Fitting a nanobody to the helical face of a DUF1844 protein

A helical surface that mixes hydrophobic and charged side chains poses a double problem: a binder must cover the nonpolar groups without cutting the polar ones off from both water and hydrogen-bonding partners. Here the surface belonged to a DUF1844 domain-containing protein from a Deltaproteobacteria bacterium, and the binder was a 126-residue nanobody. All structures and outcomes below were computed, and none was measured.

Target sequence: MPEAEASPASNDTQAQPQETQAFKAFSQGREAAPEITFSTFVVGLSTQALVHLGELPDPHTNQPAADLSAAQQLIDIIAMLEQKTRGNLDRDEQTMLEAILFELRMKYVERARH

Starting nanobody: QVQLQESGGGLVQAGGSLRLSCAASGNTPIFYVYGWYRQAPGKERELVASISSKGNSNYADSVKGRFTISRDNAKNTVYLQMNSLKPEDTAVYYCAALENPDDDNPSDPDPWEAYWGQGTQVTVSS

Predicted complex (target, then binder):
């Protein structure tokens, strides 16, 4: 059970940065670091897949670097996560996962036909 | 030879409603996922809504609460009910479908197939 709501401490009276969770955000130069959740993990994987599909530039080289084999592997990883988590996702997680897989597969198929 | 054909587009006043339909023809299975995409002039195509074979649906934030996707597997048809339309909903709307036509072929580990309709224009006047 992912607990996005487990972060309700966002508005508690606890003068936030006790250097606990907010240590990473000690840089303060950015909004609080996103909570690590199933959803943020899958979004990260999907972003990497989009780089390999040529939809985003490679952040390391800042150049297009399509790699359909790598994209396929990432899509397969996300599909495996869907299978392993069946019955254990909340509604928002399930709908996000299905939408991500749908879009990635649509883009992959279009790219692979060329 | 699967074909998708949209209908139901047109011109409507802001605040109005339209219902789009997309019928699949040919020797079609029950598709794994249907989706509706839209593309406004000068913009990239975006996913508006999708619905799986189990009936689970997903929506873009910009349309949540106003649009409803549904499917009728017996008719091989997907629908998009669009309520409370705004001028920014003006676009060509495309039906899309994804299927896995041959899951008993071990030599093709990723046999997904994608299909697109021709698009139907929706214009929302202010």

Residues were numbered sequentially along each chain, not by an antibody scheme. At the start, nanobody residues V33, Y37, L47, S50 and L98 surrounded target F102, while L98, A114 and W116 lay against target M106. Each mutant was made from, and compared with, the best design so far, called the parent sequence.

The first mutant carried V33S+S107I+P109A, which seemed to leave predicted affinity far lower. V33 in CDR1 had rested on target F102, whereas S107 and P109 in CDR3 had made no lasting contact. The mutant could not be placed reliably on the target, so no contact explained the loss, and the starting sequence remained the parent.

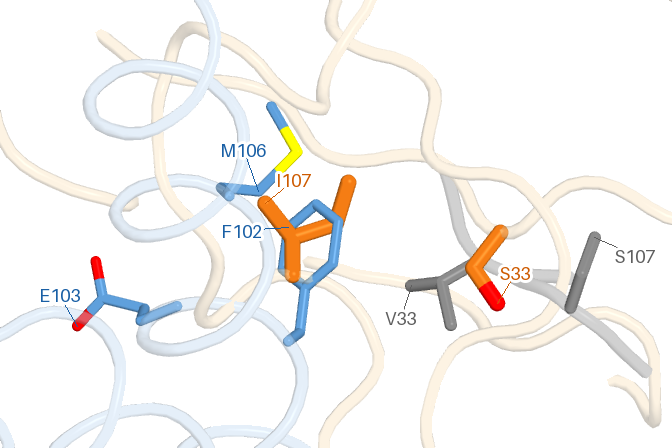
V33S and S107I, overlaid on the parent's pose near target F102, E103 and M106, with old side chains gray, new ones orange and target residues blue. The close-ups each come from a single predicted structure, whose polar contacts are dashed; some don't hold up in repeat predictions, and the text doesn't count them.

Given D108S+P109A+P111N, the next mutant was expected to surpass the parent sequence in binding. None of these CDR3 positions had engaged the target steadily. Now A109 lay against target I75 and Y108 and made a backbone hydrogen bond to D76, S108 grazed target Q72 and D76, and N111 stayed free. The unchanged D110 gained packing and a hydrogen bond with target Y108. Removing the prolines may have let the loop settle onto the helices, although no single change could be credited. This mutant became the parent sequence.

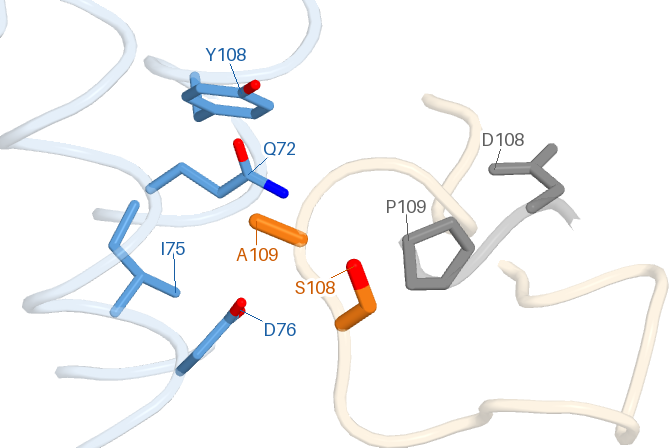
P109A and D108S beside target Q72, I75, D76 and Y108, with the old binder overlaid on the new pose.

As a result of S52T+S108D+A109N, predicted affinity was neither gained nor lost. T52 brushed target E98 as serine had, and D108 made no steady contact. N109 traded alanine's packing on target I75 and Y108 for hydrogen bonding with D76 and R105, while the binder's D110 lost its hold on target Y108. New polar contacts may have offset those surrendered. The parent sequence was kept.

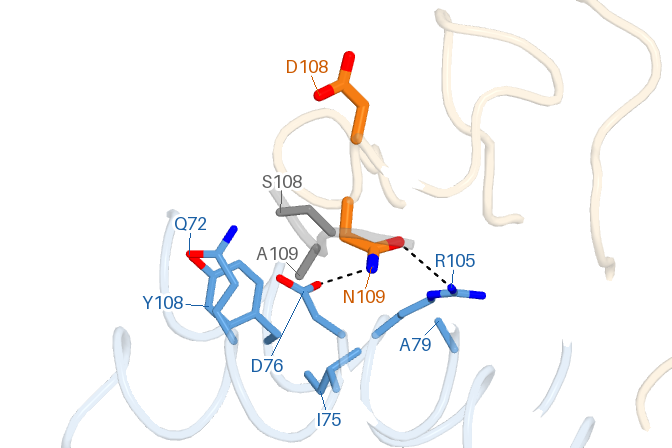
A109N and S108D among target I75, D76, R105 and Y108.

Modelled binding under L98M+A109R was impaired, and the changes were dropped. M98 reached the same target residues as leucine, F102, R105 and M106, but R109 kept none of alanine's contacts. The nanobody shifted, gaining some packing elsewhere while its D110 lost hydrogen bonds to target Q72 and Y108. A long cation may have fitted poorly at position 109, though its effect was not separated from methionine's.

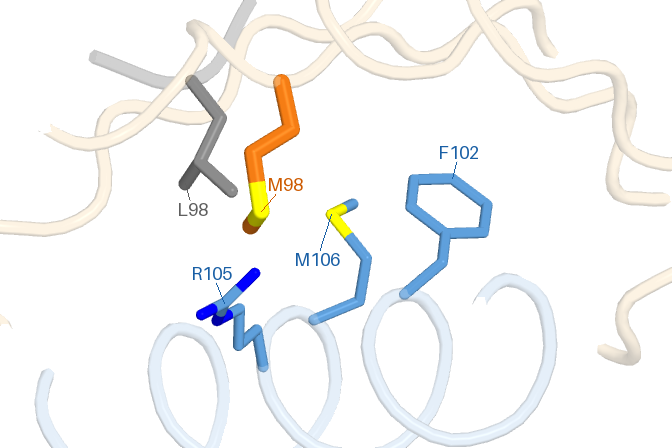
L98M against target F102, R105 and M106.

It seemed that A96T+D110W+W112V left computed affinity far lower. In the parent sequence, A96 had skimmed target M106, D110 had hydrogen-bonded to target Q72 and Y108, and W112 had leaned on target R105. Tryptophan could not have accepted hydrogen bonds as aspartate did, but without a credible complex the cause stayed open. The mutant was discarded.

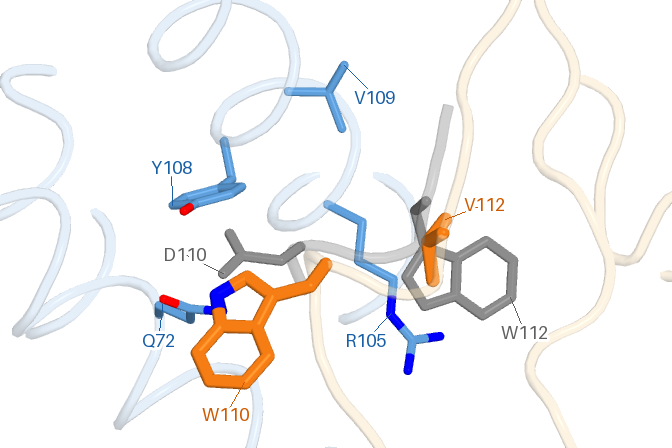
D110W and W112V near target Q72, R105, Y108 and V109.

Given W112Q alone, the mutant was expected to roughly equal the parent sequence in binding. Glutamine lay along target R105 as tryptophan had, although the binder's D110 lost its packing on target Y108. The aromatic ring therefore appeared dispensable when another fairly long side chain took its place. The change was not carried forward.

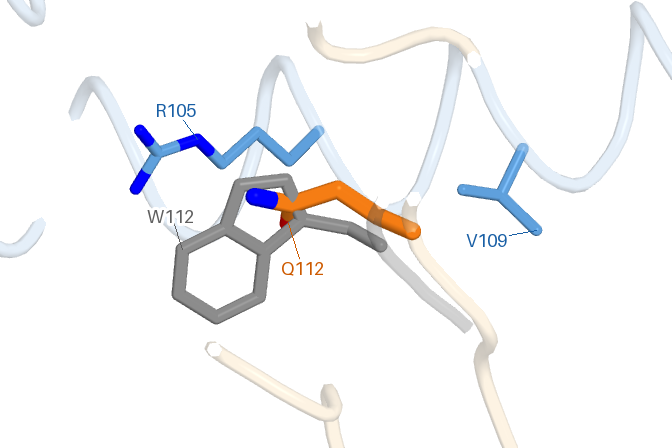
W112Q beside target R105 and V109.

As a result of V33F+G35I+D110I, much predicted affinity was lost, and the parent sequence stood. V33 had contacted target F102, with G35 at the edge of the same residue, so enlarging both may have crowded it. Isoleucine at 110 also removed the carboxylate that had bonded to target Q72 and Y108. No dependable structure emerged to distinguish these explanations.

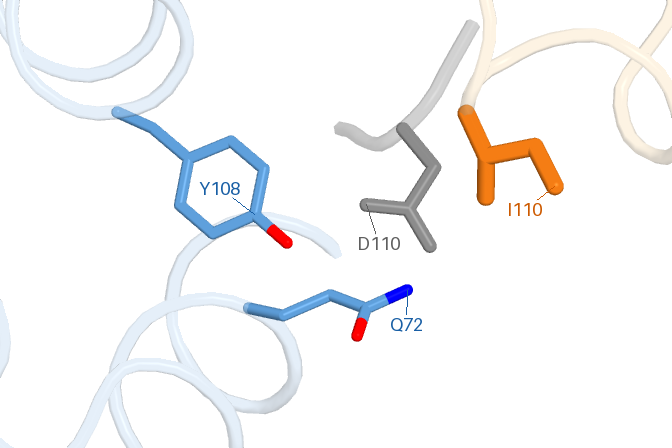
D110I overlaid on the parent's pose near target Q72 and Y108.

Binding under V33L+S108V was predicted to be impaired. L33 still touched target F102. V108 went well beyond serine's glancing contacts, meeting target Q72, I75, R105 and Y108 and bonding through its backbone to D76, and the binder's S107 gained hydrogen bonds too. However, A109 lost target I75 and D76, and D110 lost its bond to target Q72. The loop had apparently gained contacts at the expense of existing ones, though leucine could also have been responsible. Neither change was kept.

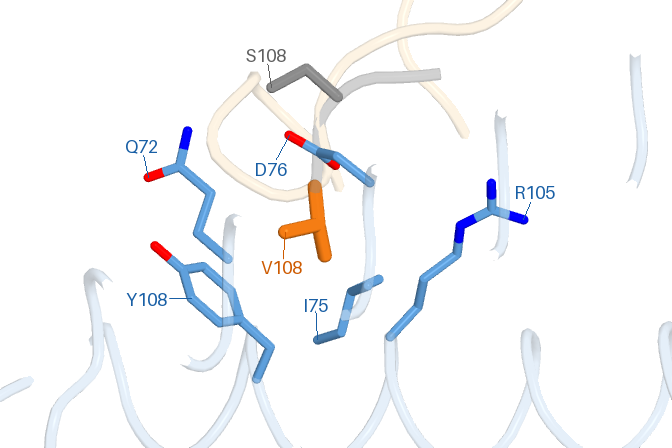
S108V among target Q72, I75, D76, R105 and Y108.

The pair S57D+L98H appeared to leave predicted affinity far lower and was rejected. S57 had only grazed target T95, but L98 had sat centrally against target F102, R105 and M106. A polar, rigid imidazole plausibly suited that largely nonpolar setting poorly, although the mutant gave no trustworthy complex in which to check this.

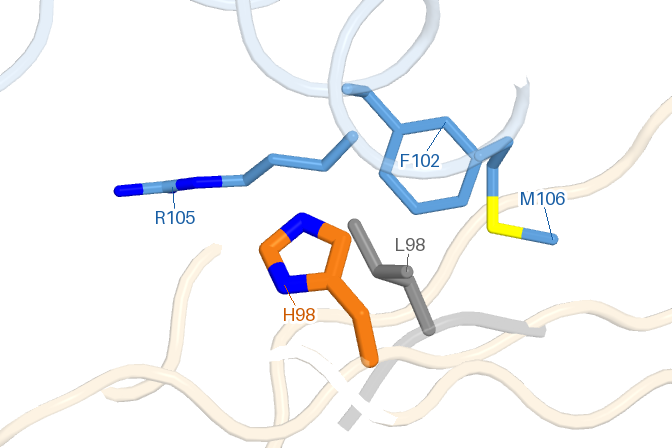
L98H near target F102, R105 and M106.

Given V33S alone, the mutant was expected to bind more strongly than the parent sequence, which it replaced. Serine contacted target F102 just as valine had, so the contacts did not explain the gain. A smaller, unbranched side chain may have given the ring more room. The same change had been part of the much weaker first mutant, showing how little a combined result could say about one component.

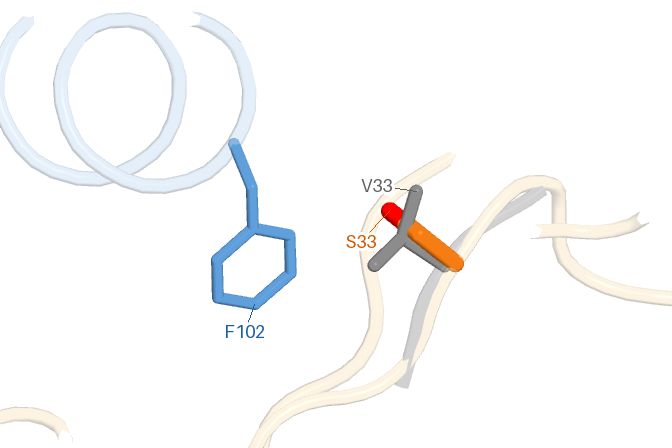
V33S beside target F102.

As a result of N58Y+S107I, computed affinity fell steeply, and the pair was set aside. N58 in CDR2 had rested on target T95 and A99, while S107 had lightly touched target D76. Both replacements added bulk and nonpolar surface, but no reliable binding arrangement was found, and neither could be singled out.

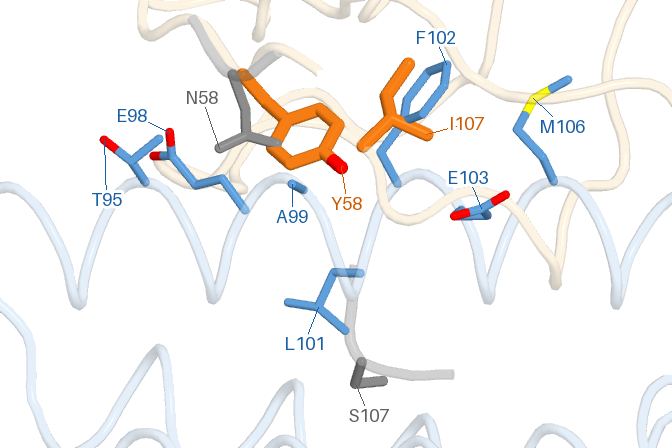
N58Y and S107I overlaid on the parent's pose, with target T95, E98, A99 and F102.

Modelled binding under S50W+N56Y+W112G was severely impaired, and the mutant, which found no convincing position, was dropped. S50 had bordered target F102, where tryptophan may have been too large. N56 had hydrogen-bonded to target E98, and glycine at 112 left no side chain to lay against target R105. Any of the three could have contributed.

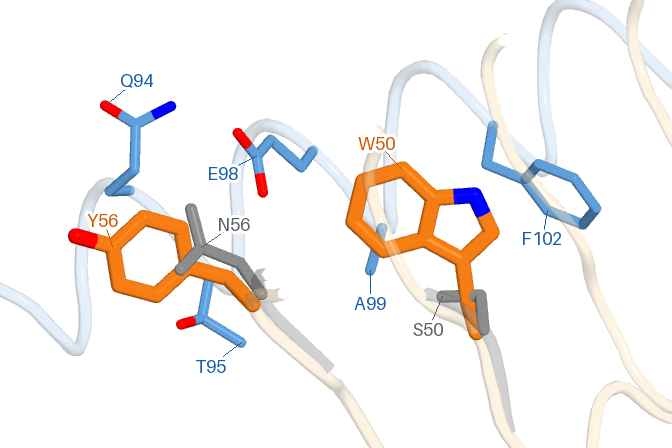
S50W and N56Y overlaid on the parent's pose near target T95, E98, A99 and F102.

It seemed that E113G left predicted affinity far lower, so glutamate was retained. The binder's E113 had made only marginal contact with target V109 and R113, too little to explain why the mutant could not be placed with confidence. Glycine may have loosened the end of CDR3, where the neighboring W112 and A114 met the target.

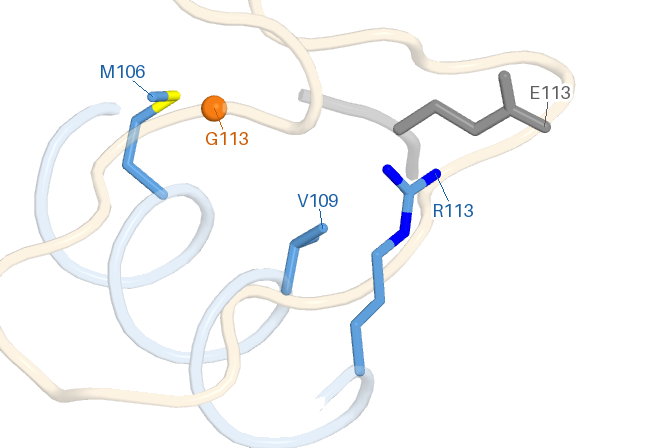
E113G overlaid on the parent's pose near target M106, V109 and R113.

Given N58Y+N100L, the mutant was expected to surpass the parent sequence in binding, and both changes were adopted. Y58 kept asparagine's contact with target A99 but not T95, and position 100 had no steady contact before or after. The binder's P106 gained a backbone hydrogen bond to target R105, while hydrogen bonds from S108 to target Q72 and from W116 to target E110 disappeared. An adjustment of CDR3 may have helped, but the contacts did not settle which change mattered.

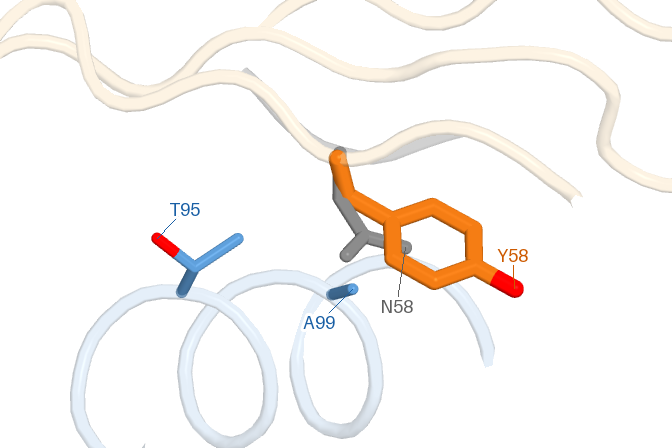
N58Y beside target T95 and A99.

As a result of S107I alone, predicted affinity was lost. Serine had skirted target D76, A79, M80 and Q83, whereas isoleucine pressed on the charged D76, a poor partner for a hydrocarbon. Despite some new packing elsewhere, P106 lost its bond to target R105, A109 left target I75, and A96 left target M106. S107I may thus have contributed to the large losses in both earlier mutants that contained it. Serine was kept.

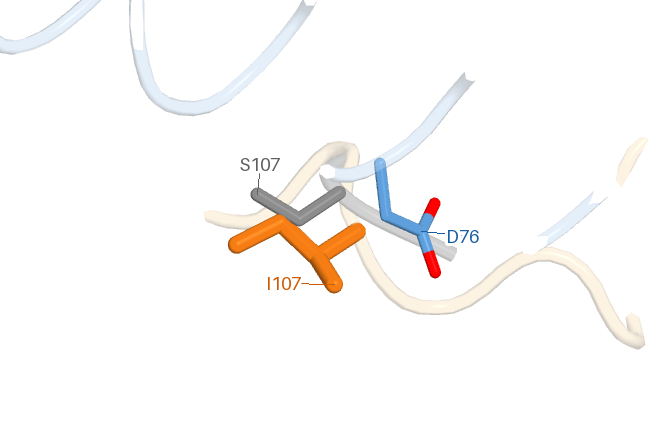
S107I beside target D76, with the old binder overlaid on the new pose.

Computed binding under G35D was impaired, and the parent sequence was retained. Glycine had lain just within reach of target F102, while aspartate brushed M106 instead. The nanobody moved, so that its Y37 and L47 came off target F102 and its Y32 engaged target F102 and R105. Added size and charge beside the hydrophobic patch probably forced the rearrangement.

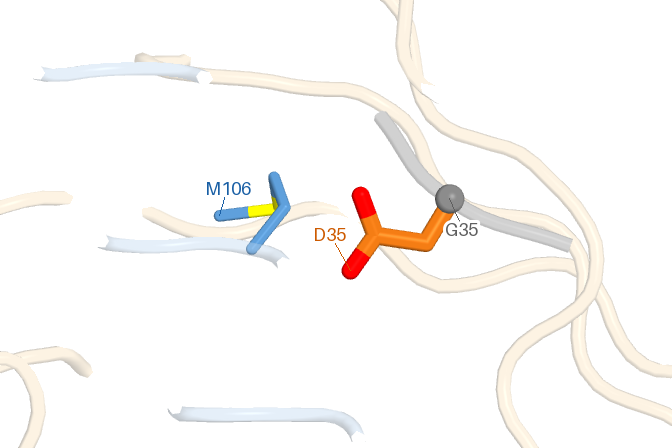
G35D near target M106, with the old binder overlaid on the new pose.

The best design overall carried V33S+N58Y+N100L+D108S+P109A+P111N. Its interface was modelled with confidence, and it was predicted to bind far better than the starting nanobody.

Final sequence: QVQLQESGGGLVQAGGSLRLSCAASGNTPIFYSYGWYRQAPGKERELVASISSKGNSYYADSVKGRFTISRDNAKNTVYLQMNSLKPEDTAVYYCAALELPDDDNPSSADNWEAYWGQGTQVTVSS

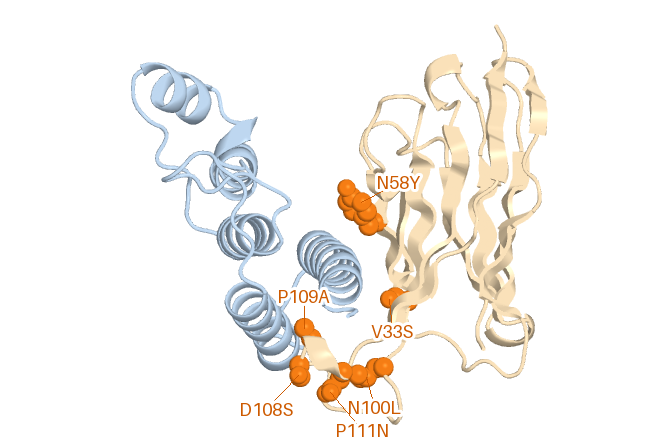
The final complex, with the target pale blue, the binder pale orange and side chains that differ from the start as orange spheres.

The predictions favored a binder that enclosed target F102 and M106. Its Y37, L47, L98, A114 and W116 supplied nonpolar surface, while the small S33, G35 and S50 apparently left room for the phenyl ring. Polar partners lined the rim: S52 and N56 hydrogen-bonded to target E98, and R45 formed a salt bridge with target E110. In CDR3, the favored loop set a small A109 against target I75 and Y108 and offered D110 as a hydrogen-bond acceptor to target Q72 and Y108, although a mutant with asparagine at 109 did about as well. Position 112 accepted tryptophan or glutamine against target R105.

The clearest things to avoid in the binder, each tested alone, were aspartate at 35, isoleucine at 107 and glycine at 113. Combined changes also argued, less directly, against bulk at 33 or 50 and against replacing L98 or D110. On the whole, the predictions favored space around target F102 and an undisturbed CDR3 over simply adding contacts.